# Shaping a minibinder for Crl

The target is Crl, a protein from Enterobacterales that binds the stress sigma factor RpoS. The site combines loops with parts of helices and strands, and offers a mix of polar, charged and hydrophobic side chains.

Target sequence: MTSSLNPTRGKLLKRFAQIGPYIREQQCQESQFFFDCLAVCVNKKVVPEKREFWGWWMKLERNNEQLIYHYQIGLFDKNGDWIHQNISKNDVAESINETLIRFHQFLKTAVSELEMTLIPDEKMNKFPLPIQP

Starting minibinder, 91 residues: GLKYVKWEGDILKVKIEAKGETITFSISEKEIREKKISKKEMQKILHKKLKEVEIKLRKLGVSEKEAKKILSKTDRYVNRALYPIFEDEDN

Backbone model:
Amino acid sequence: MTSSLNPTRGKLLKRFAQIGPYIREQQCQESQFFFDCLAVCVNKKVVPEKREFWGWWMKLERNNEQLIYHYQIGLFDKNGDWIHQNISKNDVAESINETLIRFHQFLKTAVSELEMTLIPDEKMNKFPLPIQP
Amino acid sequence: GLKYVKWEGDILKVKIEAKGETITFSISEKEIREKKISKKEMQKILHKKLKEVEIKLRKLGVSEKEAKKILSKTDRYVNRALYPIFEDEDN
Repeated sequence: MTSSLNPTRGKLLKRFAQIGPYIREQQCQESQFFFDCLAVCVNKKVVPEKREFWGWWMKLERNNEQLIYHYQIGLFDKNGDWIHQNISKNDVAESINETLIRFHQFLKTAVSELEMTLIPDEKMNKFPLPIQP
Repeated sequence: GLKYVKWEGDILKVKIEAKGETITFSISEKEIREKKISKKEMQKILHKKLKEVEIKLRKLGVSEKEAKKILSKTDRYVNRALYPIFEDEDN
């Protein structure tokens, strides 16, 4: 009988891809997994390849059987970079929060199925967040 | 590095320049719609195209670290450009 081993990086990638189209494999590292969601376009009058988006990103850092998550809500800017930013529009903020909460629920389920533990990063922003430990 | 990601008609064109050489690929909006390619399927297709670019960059002598930076930026720009095609999905 072989001893139980933690899931491989490949197994994690496969499972995370089932949650939705959020994982960005090209931005993942050996022990880090990166997800983002371009939730709401800031200005649809801009040509598609230069548009900015309100949304979120989430990073998981693997430590043995633990996956420590850290996320931010913000702006995917014209340079293709995420910038932390509070969203003042209620309908935009609500839309973003709903996608992030749903993603986190599915992620929690996936992590549990893999016999791992999903833990919030203790150093996340102290301001109110839509996802609480 | 990444020279451009832009739409020309229904074709998203990607151009990367490295070591005096040019690497290109394209994504057809028409093909996506005709084959009803989902956002998830498109991500797999994009990943495969980027792996092919990585191989070419490495053969040209681009370091692993530099190739990864180029691929990461290309991934971000392409996903942004594709957003309008898939905006009705769980985004």

All structures and binding outcomes here are computed predictions, and none comes from an assay. Each round edits the best binder so far, called the reference, and is compared with it.

## Round 1: H47Q

Any binding penalty from H47Q?

None; it is a predicted bonus, and the edit joins the reference. In the binder's second helix, Gln47 rests against target Glu25 and hydrogen-bonds to target Gln26, just as histidine does. Binder Leu71 also gains contact with Gln26, so the flexible amide may let the helices settle around that residue.

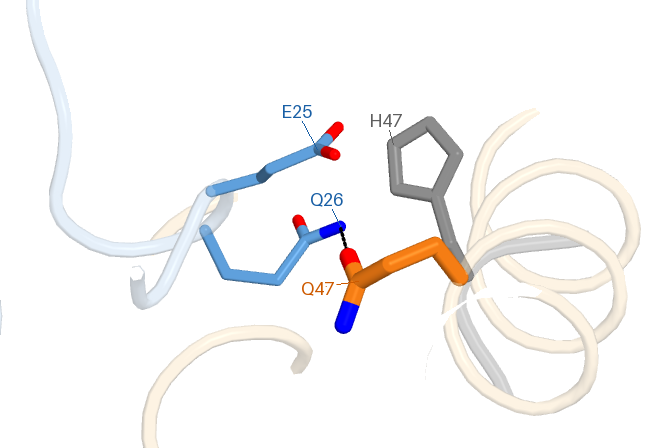
H47Q with target Glu25 and Gln26, showing the old side chain in gray, the new one in orange and target residues in blue. In every panel, a dashed line is a polar contact in that particular model; the text goes by what most predictions agree on, which may be fewer bonds.

## Round 2: P84W

Briefly: P84W and binding?

It improves predicted binding and is carried forward. In the binder's third helix, both proline and tryptophan lie against target Pro48. Binder Glu87 regains a salt bridge to target Lys44 seen in the starting design, while binder Arg80 loses a hydrogen bond. The broad indole ring may cover Pro48 better, and removing proline may also steady the helix.

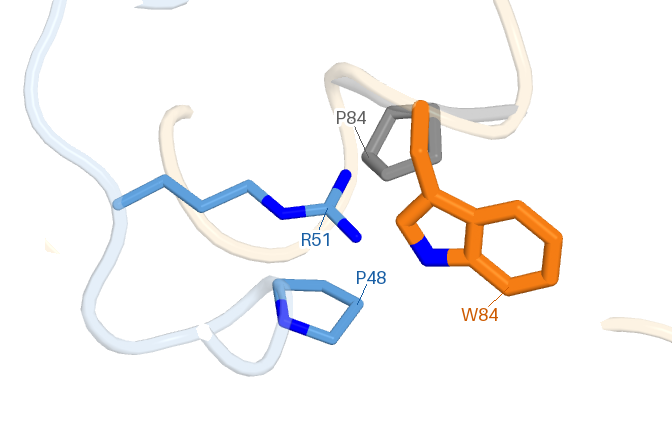
P84W beside target Pro48 and Arg51.

## Round 3: S72D

Can S72D be regarded as beneficial for engaging Crl?

No, it is predicted to be strongly detrimental. Ser72, in the binder's third helix, touches target Gln26, whereas aspartate finds no stable partner. The binder shifts, and its Lys68 and Leu71 stop packing against Gln26. A larger, charged side chain seems to disturb this close fit.

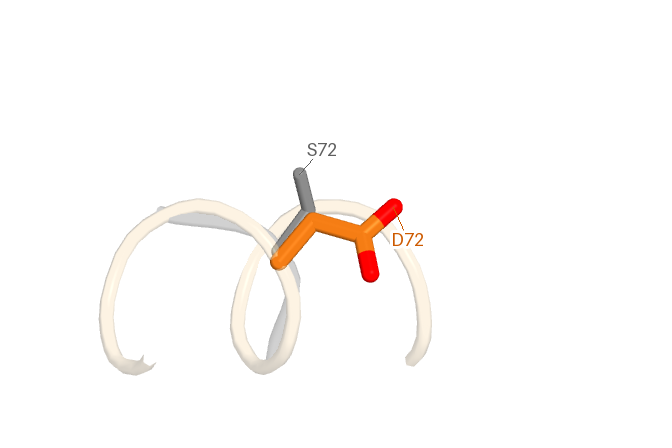
S72D with the old binder overlaid on the new pose, and no target residue near enough to draw.

## Round 4: L71I

If L71I were adopted, would it be worth keeping?

No, predicted binding declines sharply. Leu71, in the binder's third helix, leans on target Gln26, and with isoleucine the binder cannot be placed reliably. Branching closer to the backbone may spoil the packing despite the similar size.

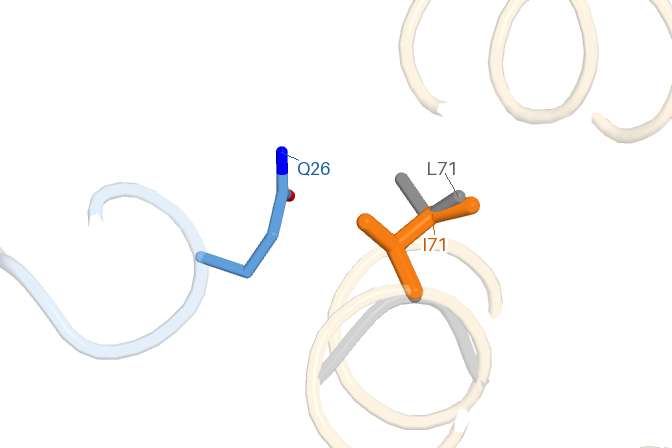
L71I overlaid on the reference pose, beside target Gln26.

## Round 5: Q47Y

Does Q47Y carry a binding penalty?

Yes, a penalty is predicted. Binder Tyr47 touches target Glu25 and Gln26 but lacks glutamine's hydrogen bond to Gln26. Binder Lys68 and Ser72 also lose their packing there, suggesting that the bulky ring fits this polar patch poorly.

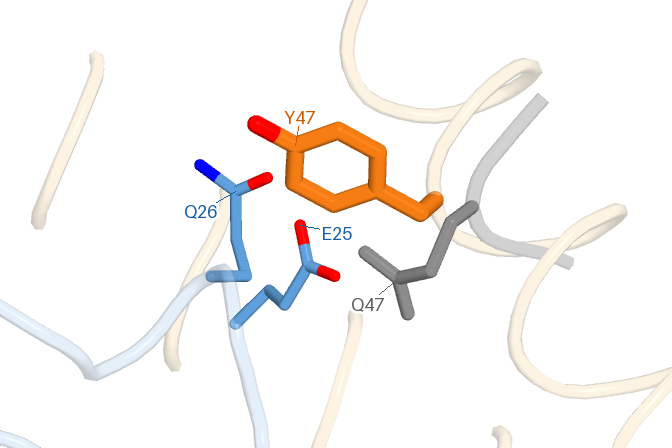
Q47Y beside target Glu25 and Gln26.

## Round 6: R76H

In brief, what does R76H do to binding?

It severely impairs predicted binding. From the binder's third helix, Arg76 lies against target Gln27 and Phe76, hydrogen-bonds to the backbone of target Gly80 and forms a salt bridge with target Asp81. Histidine keeps only the Phe76 contact, probably because it is shorter and mostly uncharged. Nearby binder Arg80 also loses its hold on target Glu49 and Lys50.

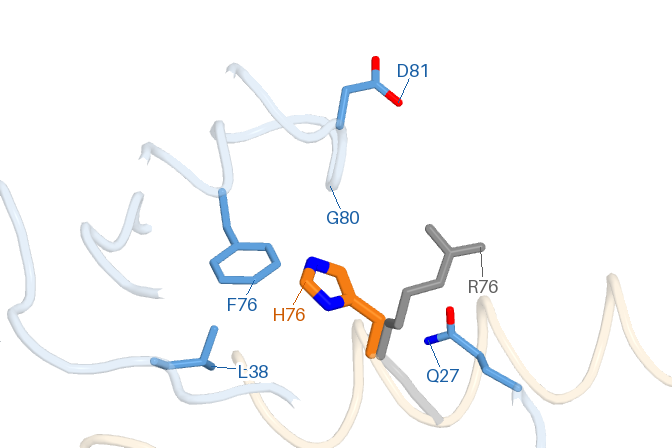
R76H among target Gln27, Leu38, Phe76, Gly80 and Asp81.

## Round 7: Q43R

Can Q43R be counted as beneficial for target engagement?

No, its predicted effect is inconsequential, and the reference stays. This position in the binder's second helix trades contact with target Pro21 for a salt bridge to target Glu25, while binder Asn91 loses some packing. The gains and losses may simply cancel.

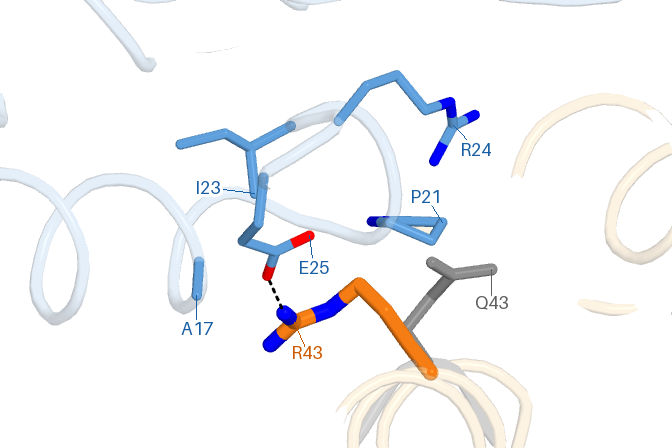
Q43R near target Ala17, Pro21, Ile23, Arg24 and Glu25.

## Round 8: K39W+S72D

Would K39W+S72D be worth keeping for binding purposes?

No, computed binding falls steeply. Trp39, in the binder's second helix, keeps lysine's contact with target Pro21. Binder Asp72 this time hydrogen-bonds to target Gln26 and touches target Gln27, but binder Gln47 and Lys40 lose their hydrogen bonds. S72D is the likelier cause given round 3, although K39W is never tested alone. A new hydrogen bond need not repay the disruption around it.

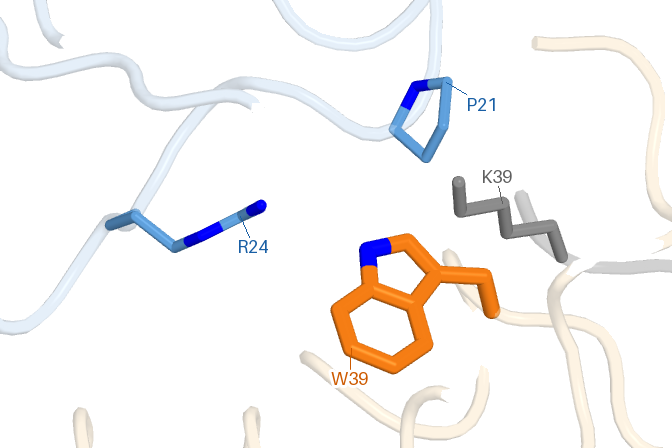
K39W beside target Pro21 and Arg24.

## Round 9: W7Y+R76H

Any binding penalty from W7Y+R76H?

Yes, a large predicted one. In the binder's first strand, Tyr7 still meets target Pro48, but the backbone hydrogen bond from this position to target Glu49 disappears. Binder His76 again retains only target Phe76. Since R76H alone is so costly, the pair says little about W7Y.

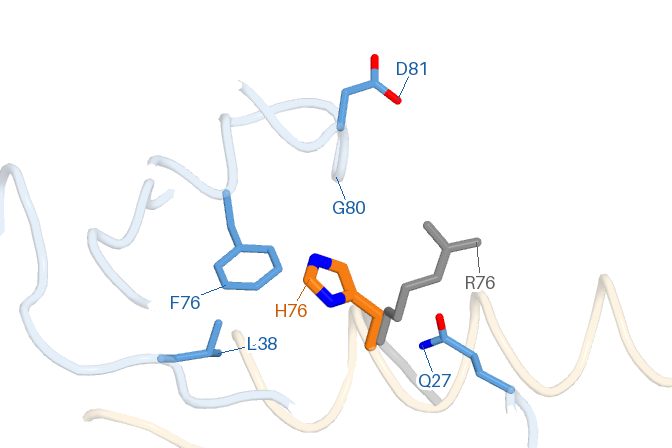
R76H with target Gln27, Leu38, Phe76, Gly80 and Asp81.

## Round 10: N79T

Briefly: N79T and binding?

Essentially no predicted effect, so the edit is left behind. Asn79, in the binder's third helix, only grazes target Arg24, and threonine just brushes target Arg24 and Leu38. Neither small polar residue appears to contribute much.

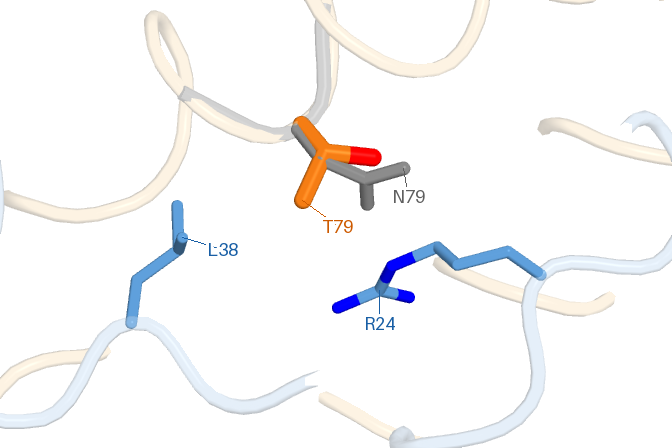
N79T near target Arg24 and Leu38.

## Round 11: E87W

Is E87W beneficial for engaging the target?

No, it is modelled as highly detrimental. Glu87, in the binder's terminal loop, forms a salt bridge with target Lys44, whereas tryptophan merely skims target Ala39. Binder Asn91 also loses contacts with target Tyr22, Cys37 and Thr99, so the charge pair may anchor the whole tail.

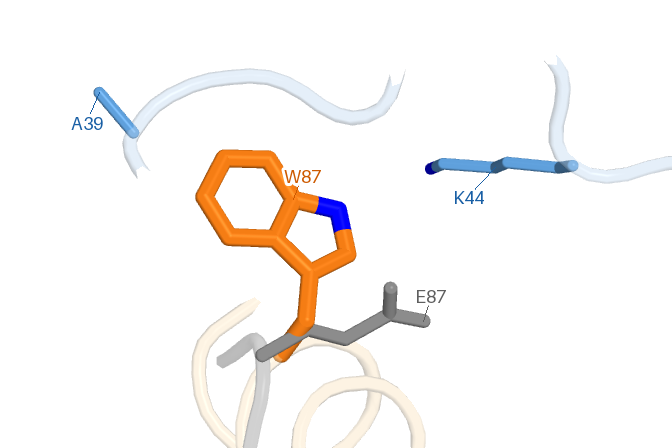
E87W near target Ala39 and Lys44.

## Round 12: K39Y+Y83V

If K39Y+Y83V were adopted, would the pair be worth keeping?

Yes, predicted binding improves, and both edits enter the reference. Binder Tyr39 takes over lysine's contact with target Pro21. Val83, in the binder's third helix, keeps tyrosine's packing against target Leu38 and Phe53 but gives up its hydrogen bond to the backbone of target Ala39. Aromatic rings often suit proline, and valine suits hydrophobic neighbors, but the contacts do not clearly explain the gain, and neither edit can be credited alone.

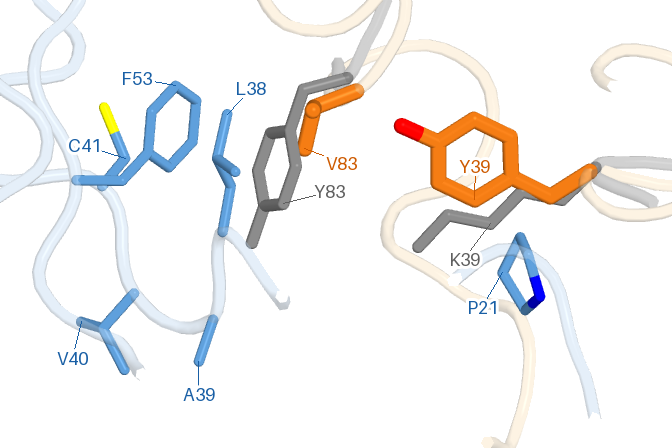
K39Y+Y83V with target Pro21, Leu38, Ala39, Val40, Cys41 and Phe53.

## Round 13: V83R

Does V83R bring any binding penalty?

None is predicted, and no bonus either, so valine stays. Binder Arg83 still contacts target Leu38 and Phe53 and adds a hydrogen bond to the Leu38 backbone, while binder Arg80 loses one to target Arg51. Arginine's hydrocarbon stem plausibly stands in for valine.

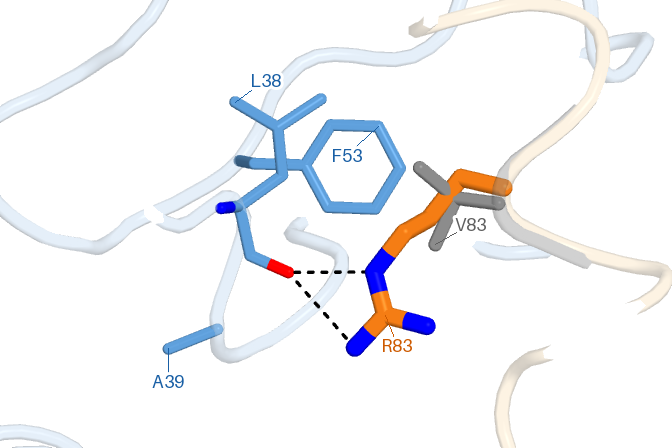
V83R beside target Leu38, Ala39 and Phe53.

## Round 14: D75N

In short, how does D75N affect binding?

It greatly impairs predicted binding. Asp75, in the binder's third helix, sits against target Gln26, and the asparagine variant has no dependable placement. The two are alike in shape, which suggests that the charge matters, though that contact does not show why.

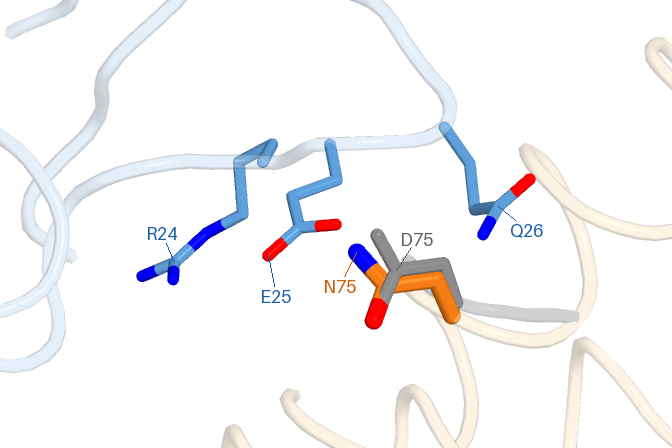
D75N overlaid on the reference pose, near target Arg24, Glu25 and Gln26.

## Round 15: L71P

Can L71P be regarded as beneficial for engagement?

No, the prediction is far worse. With leucine no longer there to meet target Gln26, the binder's position on Crl becomes uncertain. Proline probably distorts the helix, but isoleucine also fares badly, so leucine's particular shape seems important.

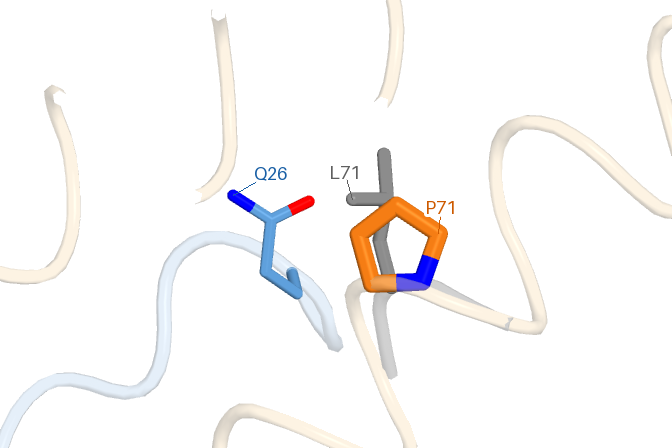
L71P overlaid on the reference pose, beside target Gln26.

## Round 16: K40T+Q47H

Would K40T+Q47H be worth keeping?

No, predicted binding declines. Lys40, in the binder's second helix, lies along target Gln18 and Gly20 and hydrogen-bonds to the Gln18 backbone, while the shorter threonine scarcely reaches target Pro21. Binder His47 keeps its contacts with target Glu25 and Gln26 but undoes the favorable edit of round 1. Both edits may contribute.

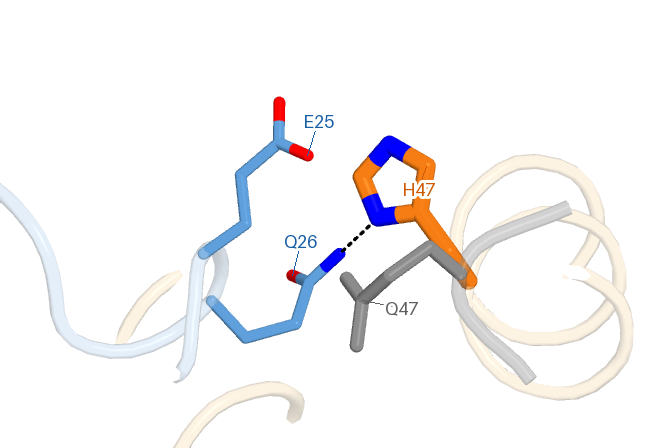
Q47H beside target Glu25 and Gln26.

## Which design comes out best?

The design from round 12 does, carrying K39Y+H47Q+Y83V+P84W. Its predicted binding is far better than that of the start, and its interface is modelled with confidence.

Final sequence: GLKYVKWEGDILKVKIEAKGETITFSISEKEIREKKISYKEMQKILQKKLKEVEIKLRKLGVSEKEAKKILSKTDRYVNRALVWIFEDEDN

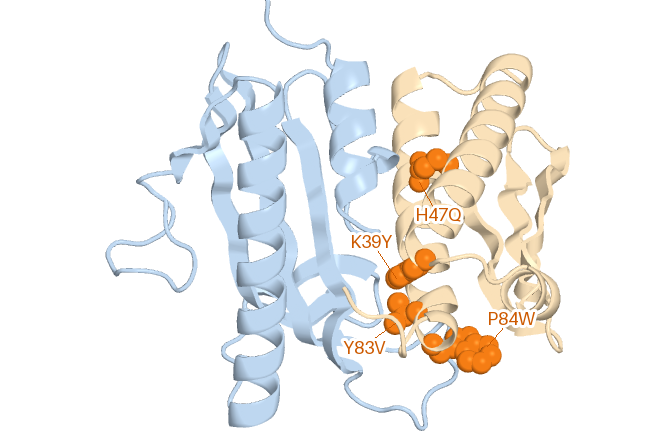
The final complex, with Crl in pale blue, the binder in pale orange and side chains that differ from the start as orange spheres.

## What does Crl want from a binder?

The predictions favor a close fit around target Gln26, built from the binder's hydrogen-bonding Gln47, leucine at 71, a small serine at 72 and aspartate at 75. They also favor long or charged side chains reaching Crl's loops. Binder Arg76 meets target Gly80 and Asp81, and binder Glu87 pairs with target Lys44. Binder Arg80, never edited, bridges the loop backbones around target Glu49 and Lys78, and binder Lys40 is probably worth retaining.

The best predicted design sets the binder's aromatic Trp84 and Tyr39 against target Pro48 and Pro21, though only the former is tested alone. Binder position 83 accepts valine or arginine against target Leu38 and Phe53, and binder positions 43 and 79 tolerate the alternatives tried.

On the binder, the predictions argue against rings at 47, isoleucine or proline at 71, aspartate at 72, and giving up the charged side chains at 75, 76 or 87.